User: The target is a DUF4440 domain-containing protein, possibly just one domain of it: MTAAQLQEHLHSLEERLLHPDREKDRKELTSLLASDFKEFCTSGRIFNINQLSHALQTSSARPATMSHFYVTALGEGAALATYHITTANSTSHHSSIWVQRNNRWQMLFHQGTIAA

The starting design is a 94-residue minibinder: SEEELIEALEEVAEEIEENPDEAADIAEENEDIIDELYNLPDYLKILEEAYDEYPDEYEEAAELSGSEAGYGAGGAAAFGRFIVVLAKALKKRR

A model of the two together, with the target as the first chain:
């Protein structure tokens, strides 16, 4: 997989997570998460895989746009994704660490920060 | 133990039912009990069972969560109202 192909692939996975209401079966989004996943939310809360999966299954449609999506390789089978999420009320800056385990890219870590 | 968790969750759920506008505060005050719930290995199955058994209450909790529970947000009220329906689902499994 080329660097450009990896960036396009991870971007598509992040778009699915941003818009879980568009999934046929939201429970399948859990497969994008590592079992040891951790998230530092923009609210300041810390989520594990169960909390994010719960949120993905139950959240309402959210008008949100992802922009400035870039991927940096961190070595074999690891990547950093950075991007912006813009809603009607705010912009936040995000980072995710993706790892390849069992031939599947899965998110190990995600953090959001509210932008000024 | 799991039985002690169920009893503690029932007490939290009763307080939330009596004070629904304070659900997020009550959950925050009981963070250790709530963390134990979220760390259950079958948590997502319990969530599914809550929908299967109590769909109206589940849907009401989801509506109250709104977009604040969206990816990355982790809004304050997101899961507080779910505690009631999850406690019911856990109790029914026994």
């Amino acid at each position: 997989m080329t660097a450009a192909q990896l960036q396009e692939h991870l971007h598509s996975l992040e778009e699915r997570l941003l818009h879980p209401d568009r999934e046929k079966d939201r429970k399948e989004l859990t497969s994008l998460l590592a079992s040891d996943f951790k998230e530092f939310c923009t609210s300041g809360r810390i989520f594990n895989i169960n909390q994010l999966s719960h949120a993905l299954q139950t959240s309402s449609a959210r008008p949100a746009t992802m922009s400035h999506f870039y991927v940096t390789a961190l070595g074999e089978g690891a990547a950093l994704a950075t991007y912006h999420i813009t809603t009607a009320n705010s912009t936040s800056h995000h980072s995710s660490i993706w790892v390849q385990r069992n031939n599947r890219w899965q998110m190990l870590f995600h953090q959001g920060t509210i932008a000024a | 133990s799991e039985e002690e968790l169920i009893e503690a969750l029932e007490e939290v759920a009763e307080e939330i039912e009596e004070n629904p506008d304070e659900a997020a505060d009550i959950a925050e005050e009981n963070e250790d009990i709530i963390d134990e719930l979220y760390n259950l290995p079958d948590y997502l199955k319990i969530l599914e069972e809550a929908y299967d058994e109590y769909p109206d209450e589940y849907e009401e909790a989801a509506e109250l969560s709104g977009s604040e529970a969206g990816y990355g947000a982790g809004g304050a009220a997101a899961f507080g109202r779910f505690i009631v329906v999850l406690a019911k689902a856990l109790k029914k499994r026994r």

Where do they meet?

Expert: The binder's helices rest against the target helix running from N50 to T58. A binder loop hydrogen-bonds through its backbone to target T42 and S43, and places binder Y71 among target L17, L18, L52, M107 and H110. All structures here are computed, so every effect on binding is a prediction and not a measurement.

User: What does the binder mutation A69M do?

Expert: Binder A69 sits in that loop, against target A55. With methionine, predicted affinity falls sharply. No reliable binding pose emerges, perhaps because the space suits only a short side chain.

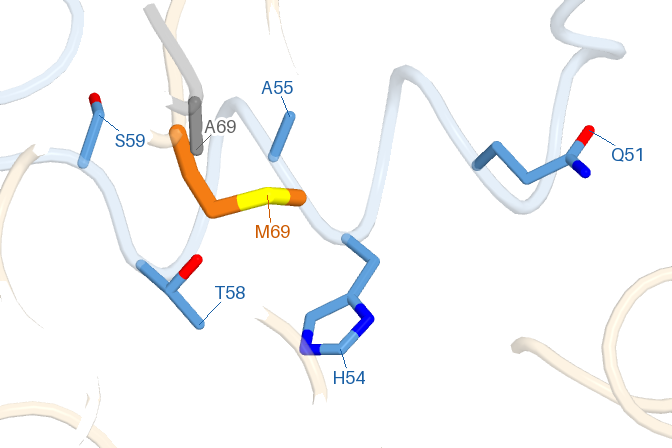
A69M is shown with the old side chain gray, the new one orange, and target residues including A55, T58 and S59 blue. These views use one predicted model apiece and draw its polar contacts as dashes; the discussion ignores those that don't recur across predictions.

User: What about A73Y, in the same loop?

Expert: Binder A73 hydrogen-bonds to target S43 through its backbone. Predicted affinity rises, and this becomes the baseline, the best design so far, on which mutations are made. Y73 keeps the same bonds, while binder Y71 loses a backbone bond to target R62. These contacts do not explain the gain.

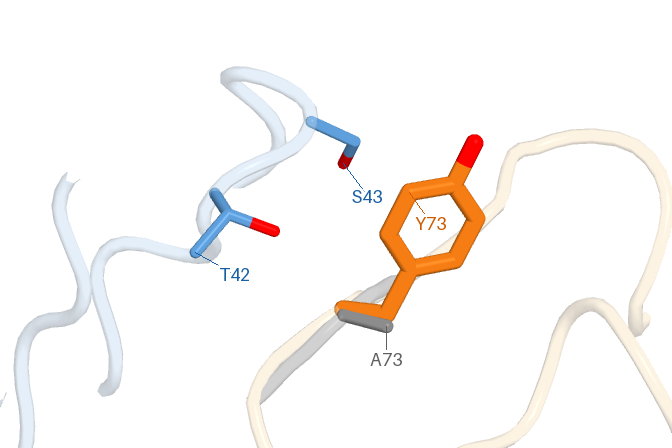
A73Y appears beside target T42 and S43.

User: How does L47N fare?

Expert: L47, in the binder's third helix, leans on target H54. The mutation brings a large fall in predicted affinity and leaves the binder's placement uncertain. Polar asparagine probably cannot replace leucine's hydrophobic contact with the histidine ring.

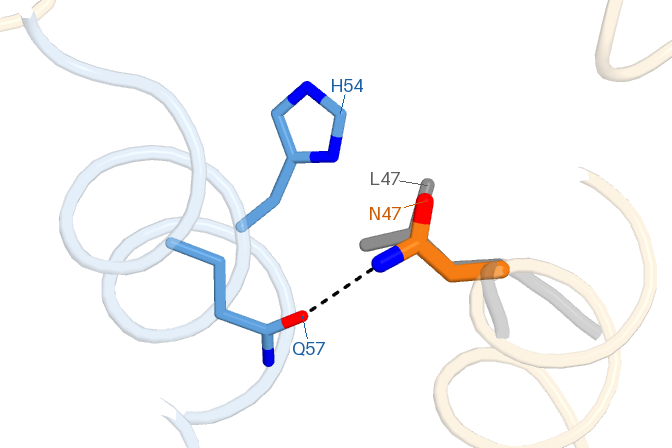
L47N is drawn with target H54 and Q57.

User: And Y38M?

Expert: Y38, in the binder's second helix, touches target Q51 and makes backbone hydrogen bonds to target N48 and N50. Predicted affinity falls steeply. M38 retains the Q51 and N50 contacts but loses the N48 bond. Binder D35 gains a salt bridge to target R45, while binder A62 and G72 lose contacts with target T58 and E39, respectively. The aromatic ring may help seat the whole binder.

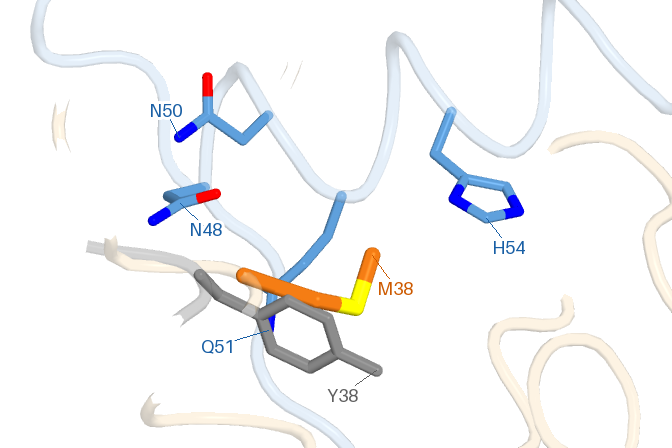
Y38M is shown near target N48, N50, Q51 and H54.

User: What if that position gets a small residue, with Y38S?

Expert: This replaces the same tyrosine beside target Q51. Predicted affinity again falls far below the baseline, this time without a dependable pose. Serine offers a hydroxyl and the same backbone groups, which suggests that tyrosine's bulk and shape are what matter.

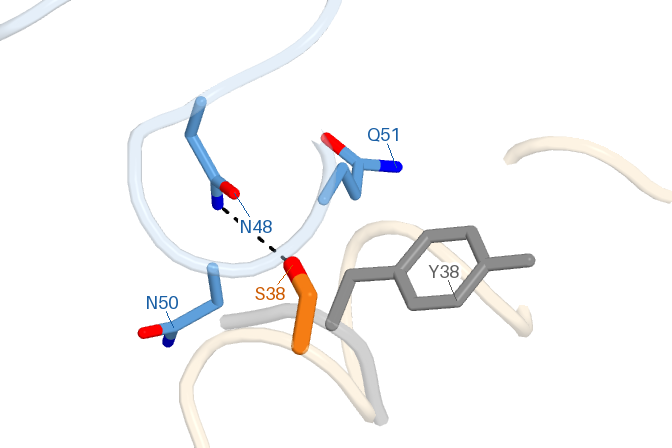
Y38S appears with target N48, N50 and Q51.

User: What happens with L44P and L47K together?

Expert: In the third helix, binder L44 contacts target N50 and S53, and binder L47 contacts target H54. Predicted affinity falls heavily, and no convincing complex forms. Proline may distort the helix, and lysine puts a charge at a packing contact, but the trial cannot separate their effects.

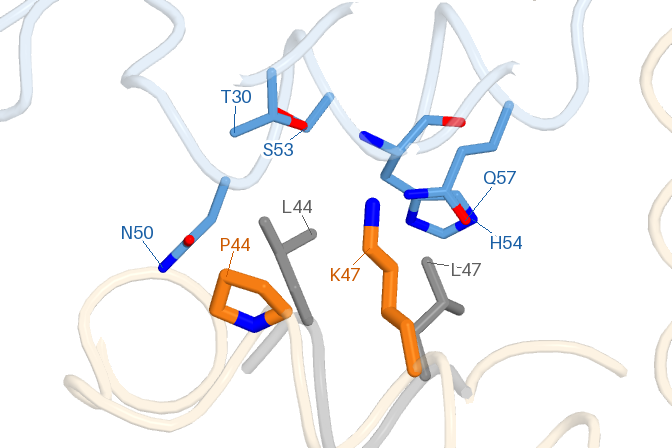
L44P and L47K are overlaid on the baseline pose near target N50, S53 and H54.

User: What does Y58M do?

Expert: Y58, in the binder's fourth helix, lies against target T58. There is a steep fall in predicted affinity, with no trustworthy pose. Flexible methionine may be a poor substitute for a broad ring covering the threonine.

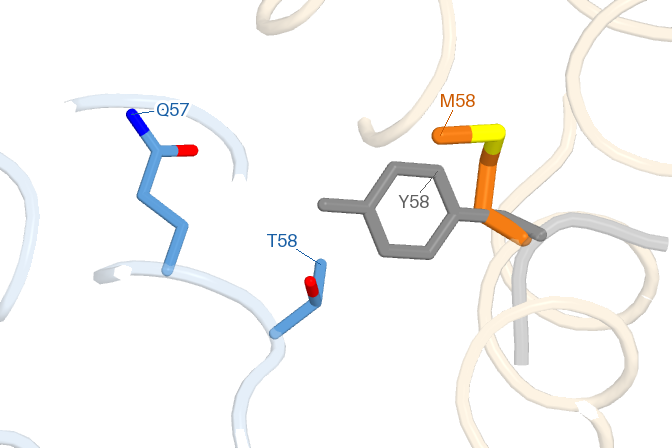
Y58M is superimposed on the baseline pose beside target Q57 and T58.

User: And swapping one aromatic for another, with F82W?

Expert: F82, in the binder's fifth helix, touches target H54 and T58. Predicted affinity falls by a wide margin. W82 keeps both contacts, but binder G66 loses its backbone bond to target S60, and binder A69 leaves target S59. The larger ring may push that neighboring stretch away.

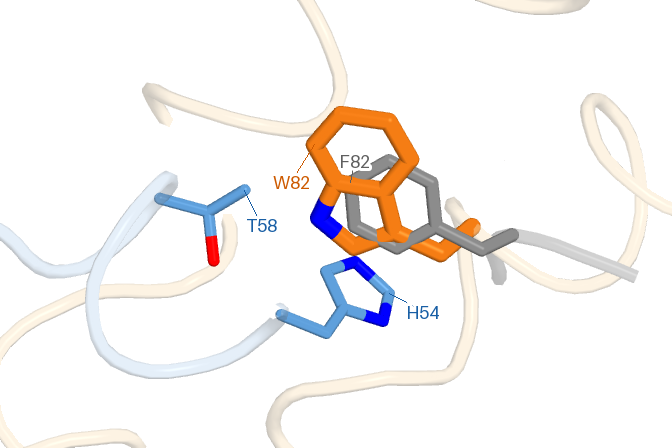
F82W is drawn against target H54 and T58.

User: How about G75S?

Expert: Binder G75 is a loop residue that only grazes target S43 and R45. Serine makes predicted affinity fall sharply, and the binder finds no clear placement. The loop may need glycine's small size or its unusual backbone angles.

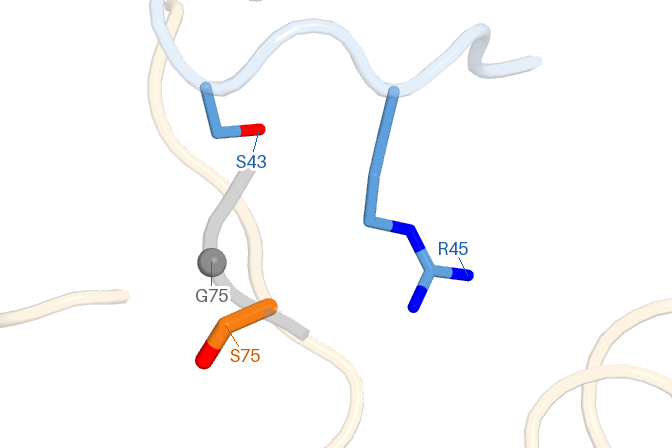
G75S appears beside target S43 and R45.

User: What does G75Q give?

Expert: A longer polar side chain replaces the glycine skimming target S43 and R45. Predicted affinity falls greatly here too, without a reliable pose. Extra hydrogen-bonding reach apparently does not make up for losing glycine.

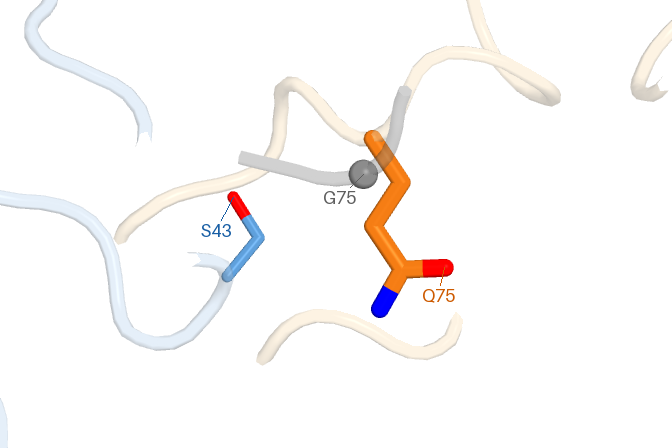
G75Q is shown with target S43.

User: And a hydrophobic residue there, G75I?

Expert: Branched isoleucine takes the glycine's place at the edge of target S43 and R45. The fall in predicted affinity is again large. I75 still only brushes those residues, while binder Y38, A62 and A69 lose contacts with target N48, T58 and S59, respectively. Since polar and nonpolar replacements both suffer, loop geometry is the likelier cause.

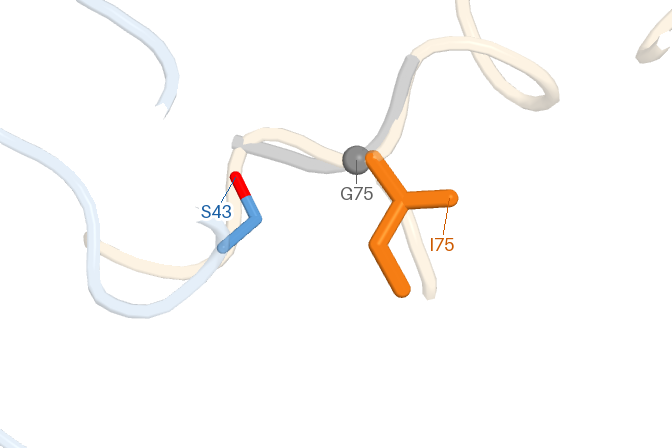
G75I is drawn next to target S43.

User: What about L47F with G75P?

Expert: Binder L47 rests on target H54, and binder G75 lightly meets target S43 and R45. Predicted affinity falls steeply, leaving the pose unresolved. Proline could disturb the loop as other replacements for glycine seem to, so phenylalanine's own effect is unknown.

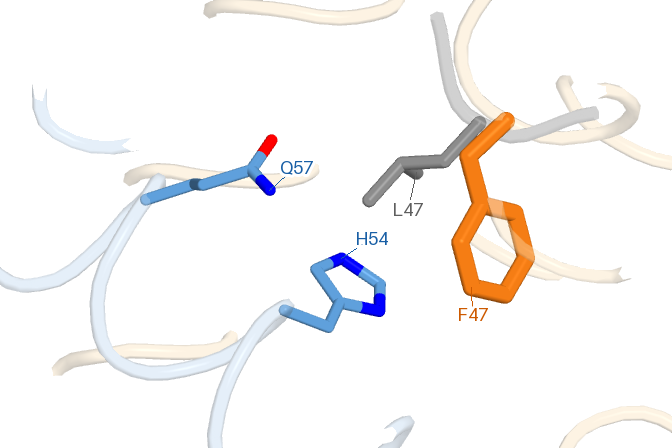
L47F is laid onto the baseline pose near target H54 and Q57.

User: How do E22D and Y73A compare with the baseline?

Expert: Binder E22 is in a loop with no persistent target contact, and binder Y73 bonds to target S43 through its backbone. Predicted affinity is essentially unchanged, so the baseline keeps E22 and Y73. D22 makes no lasting contact either, A73 preserves the S43 bonds, and binder G74 gains a backbone bond to target R45. This casts doubt on the need for tyrosine at 73, although E22D could mask its loss.

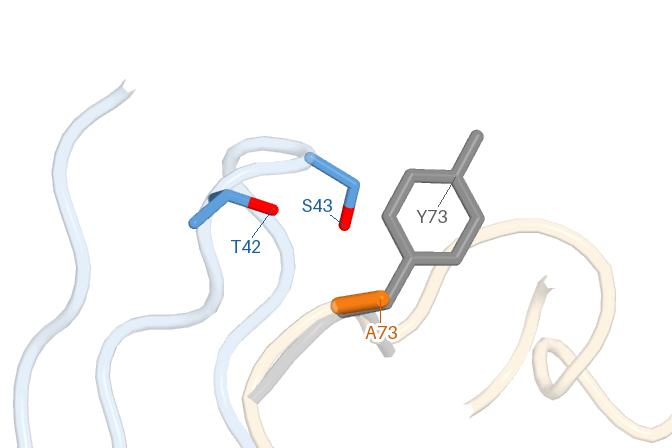
Y73A is shown beside target T42 and S43.

User: What do Y38N and Y43F do together?

Expert: Binder Y38 engages target N48, N50 and Q51. Binder Y43, in the third helix, lies against target N50 and H54 and hydrogen-bonds to the latter. The pair causes a large fall in predicted affinity, and no credible pose remains. Y38N removes a ring and Y43F a hydrogen-bonding hydroxyl. Earlier trials at 38 suggest the first loss could be enough.

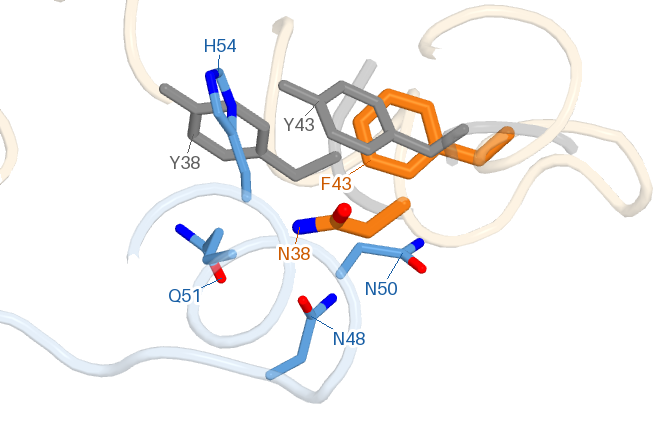
Y38N and Y43F are overlaid on the baseline pose with target N48, N50, Q51 and H54.

User: And Y43S with Y71S?

Expert: Binder Y43 contacts target N50 and H54. Binder Y71 nestles among target L17, L18, L52 and H110, hydrogen-bonding to target E14 and Y83. Predicted affinity falls sharply, with no well-defined complex. Serine is probably too short to supply either tyrosine's packing or to reach its polar partners, though neither mutation is tested alone.

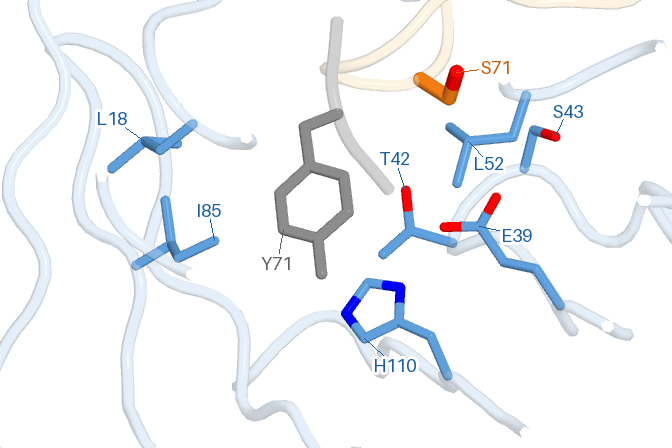
Y71S is superimposed on the baseline pose among target residues including L18, L52 and H110.

User: What does L47V do?

Expert: It shortens the binder side chain that meets target H54 while keeping it hydrophobic. Predicted affinity falls a long way, and the pose becomes uncertain. Together with L47N, this suggests the position needs leucine's reach and shape as well as its nonpolar character. Valine also suits helices less well.

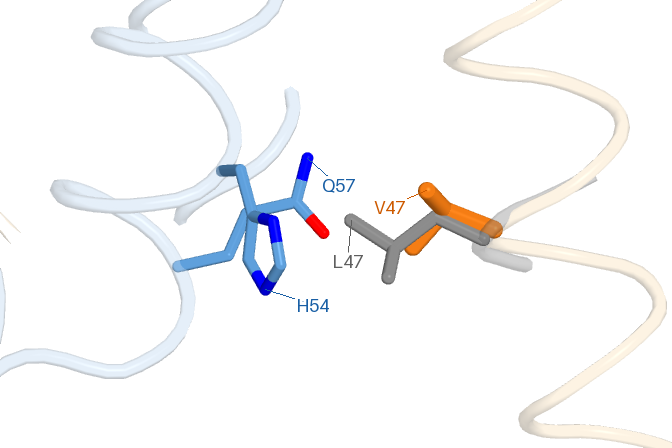
L47V is laid onto the baseline pose beside target H54 and Q57.

User: How about L40Y and A69N?

Expert: Both lie in binder loops: L40 makes a backbone bond to target N50, and A69 touches target A55 and S59. Predicted affinity falls heavily, without a dependable pose. Crowding at 69 would agree with A69M, but the bulky tyrosine at 40 may contribute.

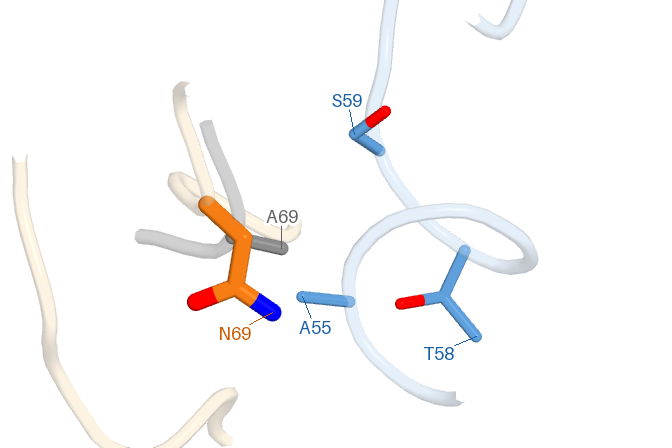
A69N appears with target A55, T58 and S59.

User: What happens with E48D and A76S?

Expert: Binder E48, in the third helix, scarcely contacts target K27, and binder A76, in the fifth, just brushes target R45. Predicted affinity rises, and both mutations join the baseline. D48 forms a salt bridge with K27, and S76 settles against R45. The shorter acid may position its charge better, and serine may suit the arginine's polar surroundings, but neither can be credited alone.

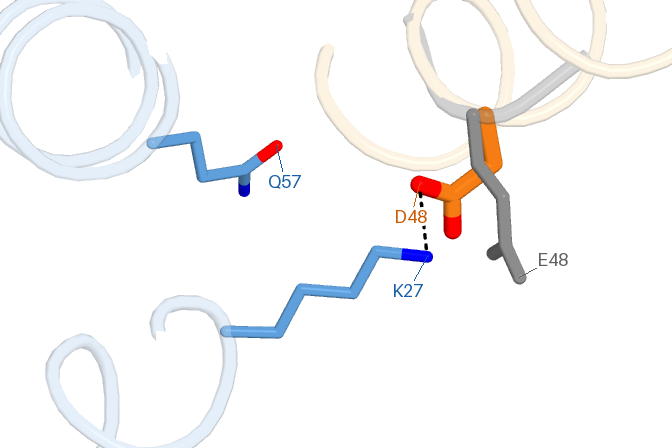
E48D is shown near target K27 and Q57.

User: Which design is best overall?

Expert: The one carrying E48D, A73Y and A76S, whose predicted affinity is far above the starting design's: SEEELIEALEEVAEEIEENPDEAADIAEENEDIIDELYNLPDYLKILDEAYDEYPDEYEEAAELSGSEAGYGYGGSAAFGRFIVVLAKALKKRR

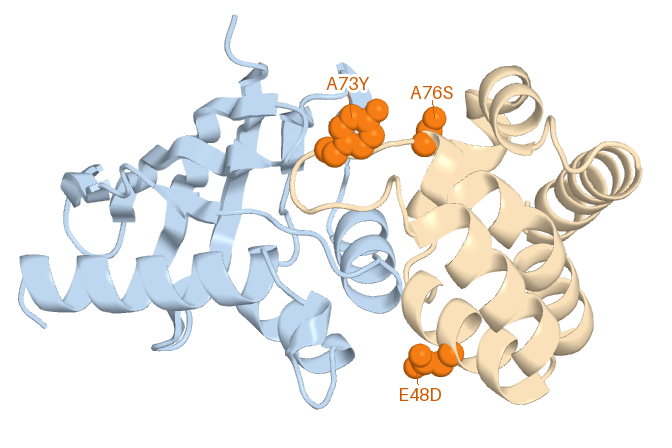
The whole complex shows the target pale blue and the binder pale orange, with the E48D, A73Y and A76S side chains as orange spheres.

User: What does this target want from a binder?

Expert: The predictions favor closely fitted aromatic and hydrophobic side chains along the target's N50 to T58 helix. Single mutations support keeping binder Y38, L47, Y58 and F82. Binder Y43, L44 and F79 also cover this helix, and binder Y71 pairs hydrophobic packing with hydrogen bonds to target E14 and Y83, though no trial isolates those four.

In the binder loop, the models favor a small alanine at 69, glycine at 75, and backbone bonds to target T42 and S43, while the case for tyrosine at 73 is weaker. They also favor, as a pair, binder D48 facing target K27 and binder S76 beside target R45.

They disfavor adding bulk at binder 69 or 82, placing a side chain at 75, removing the rings at 38 or 58, and making 47 shorter or polar. Even conservative swaps at these positions can cost much of the predicted affinity.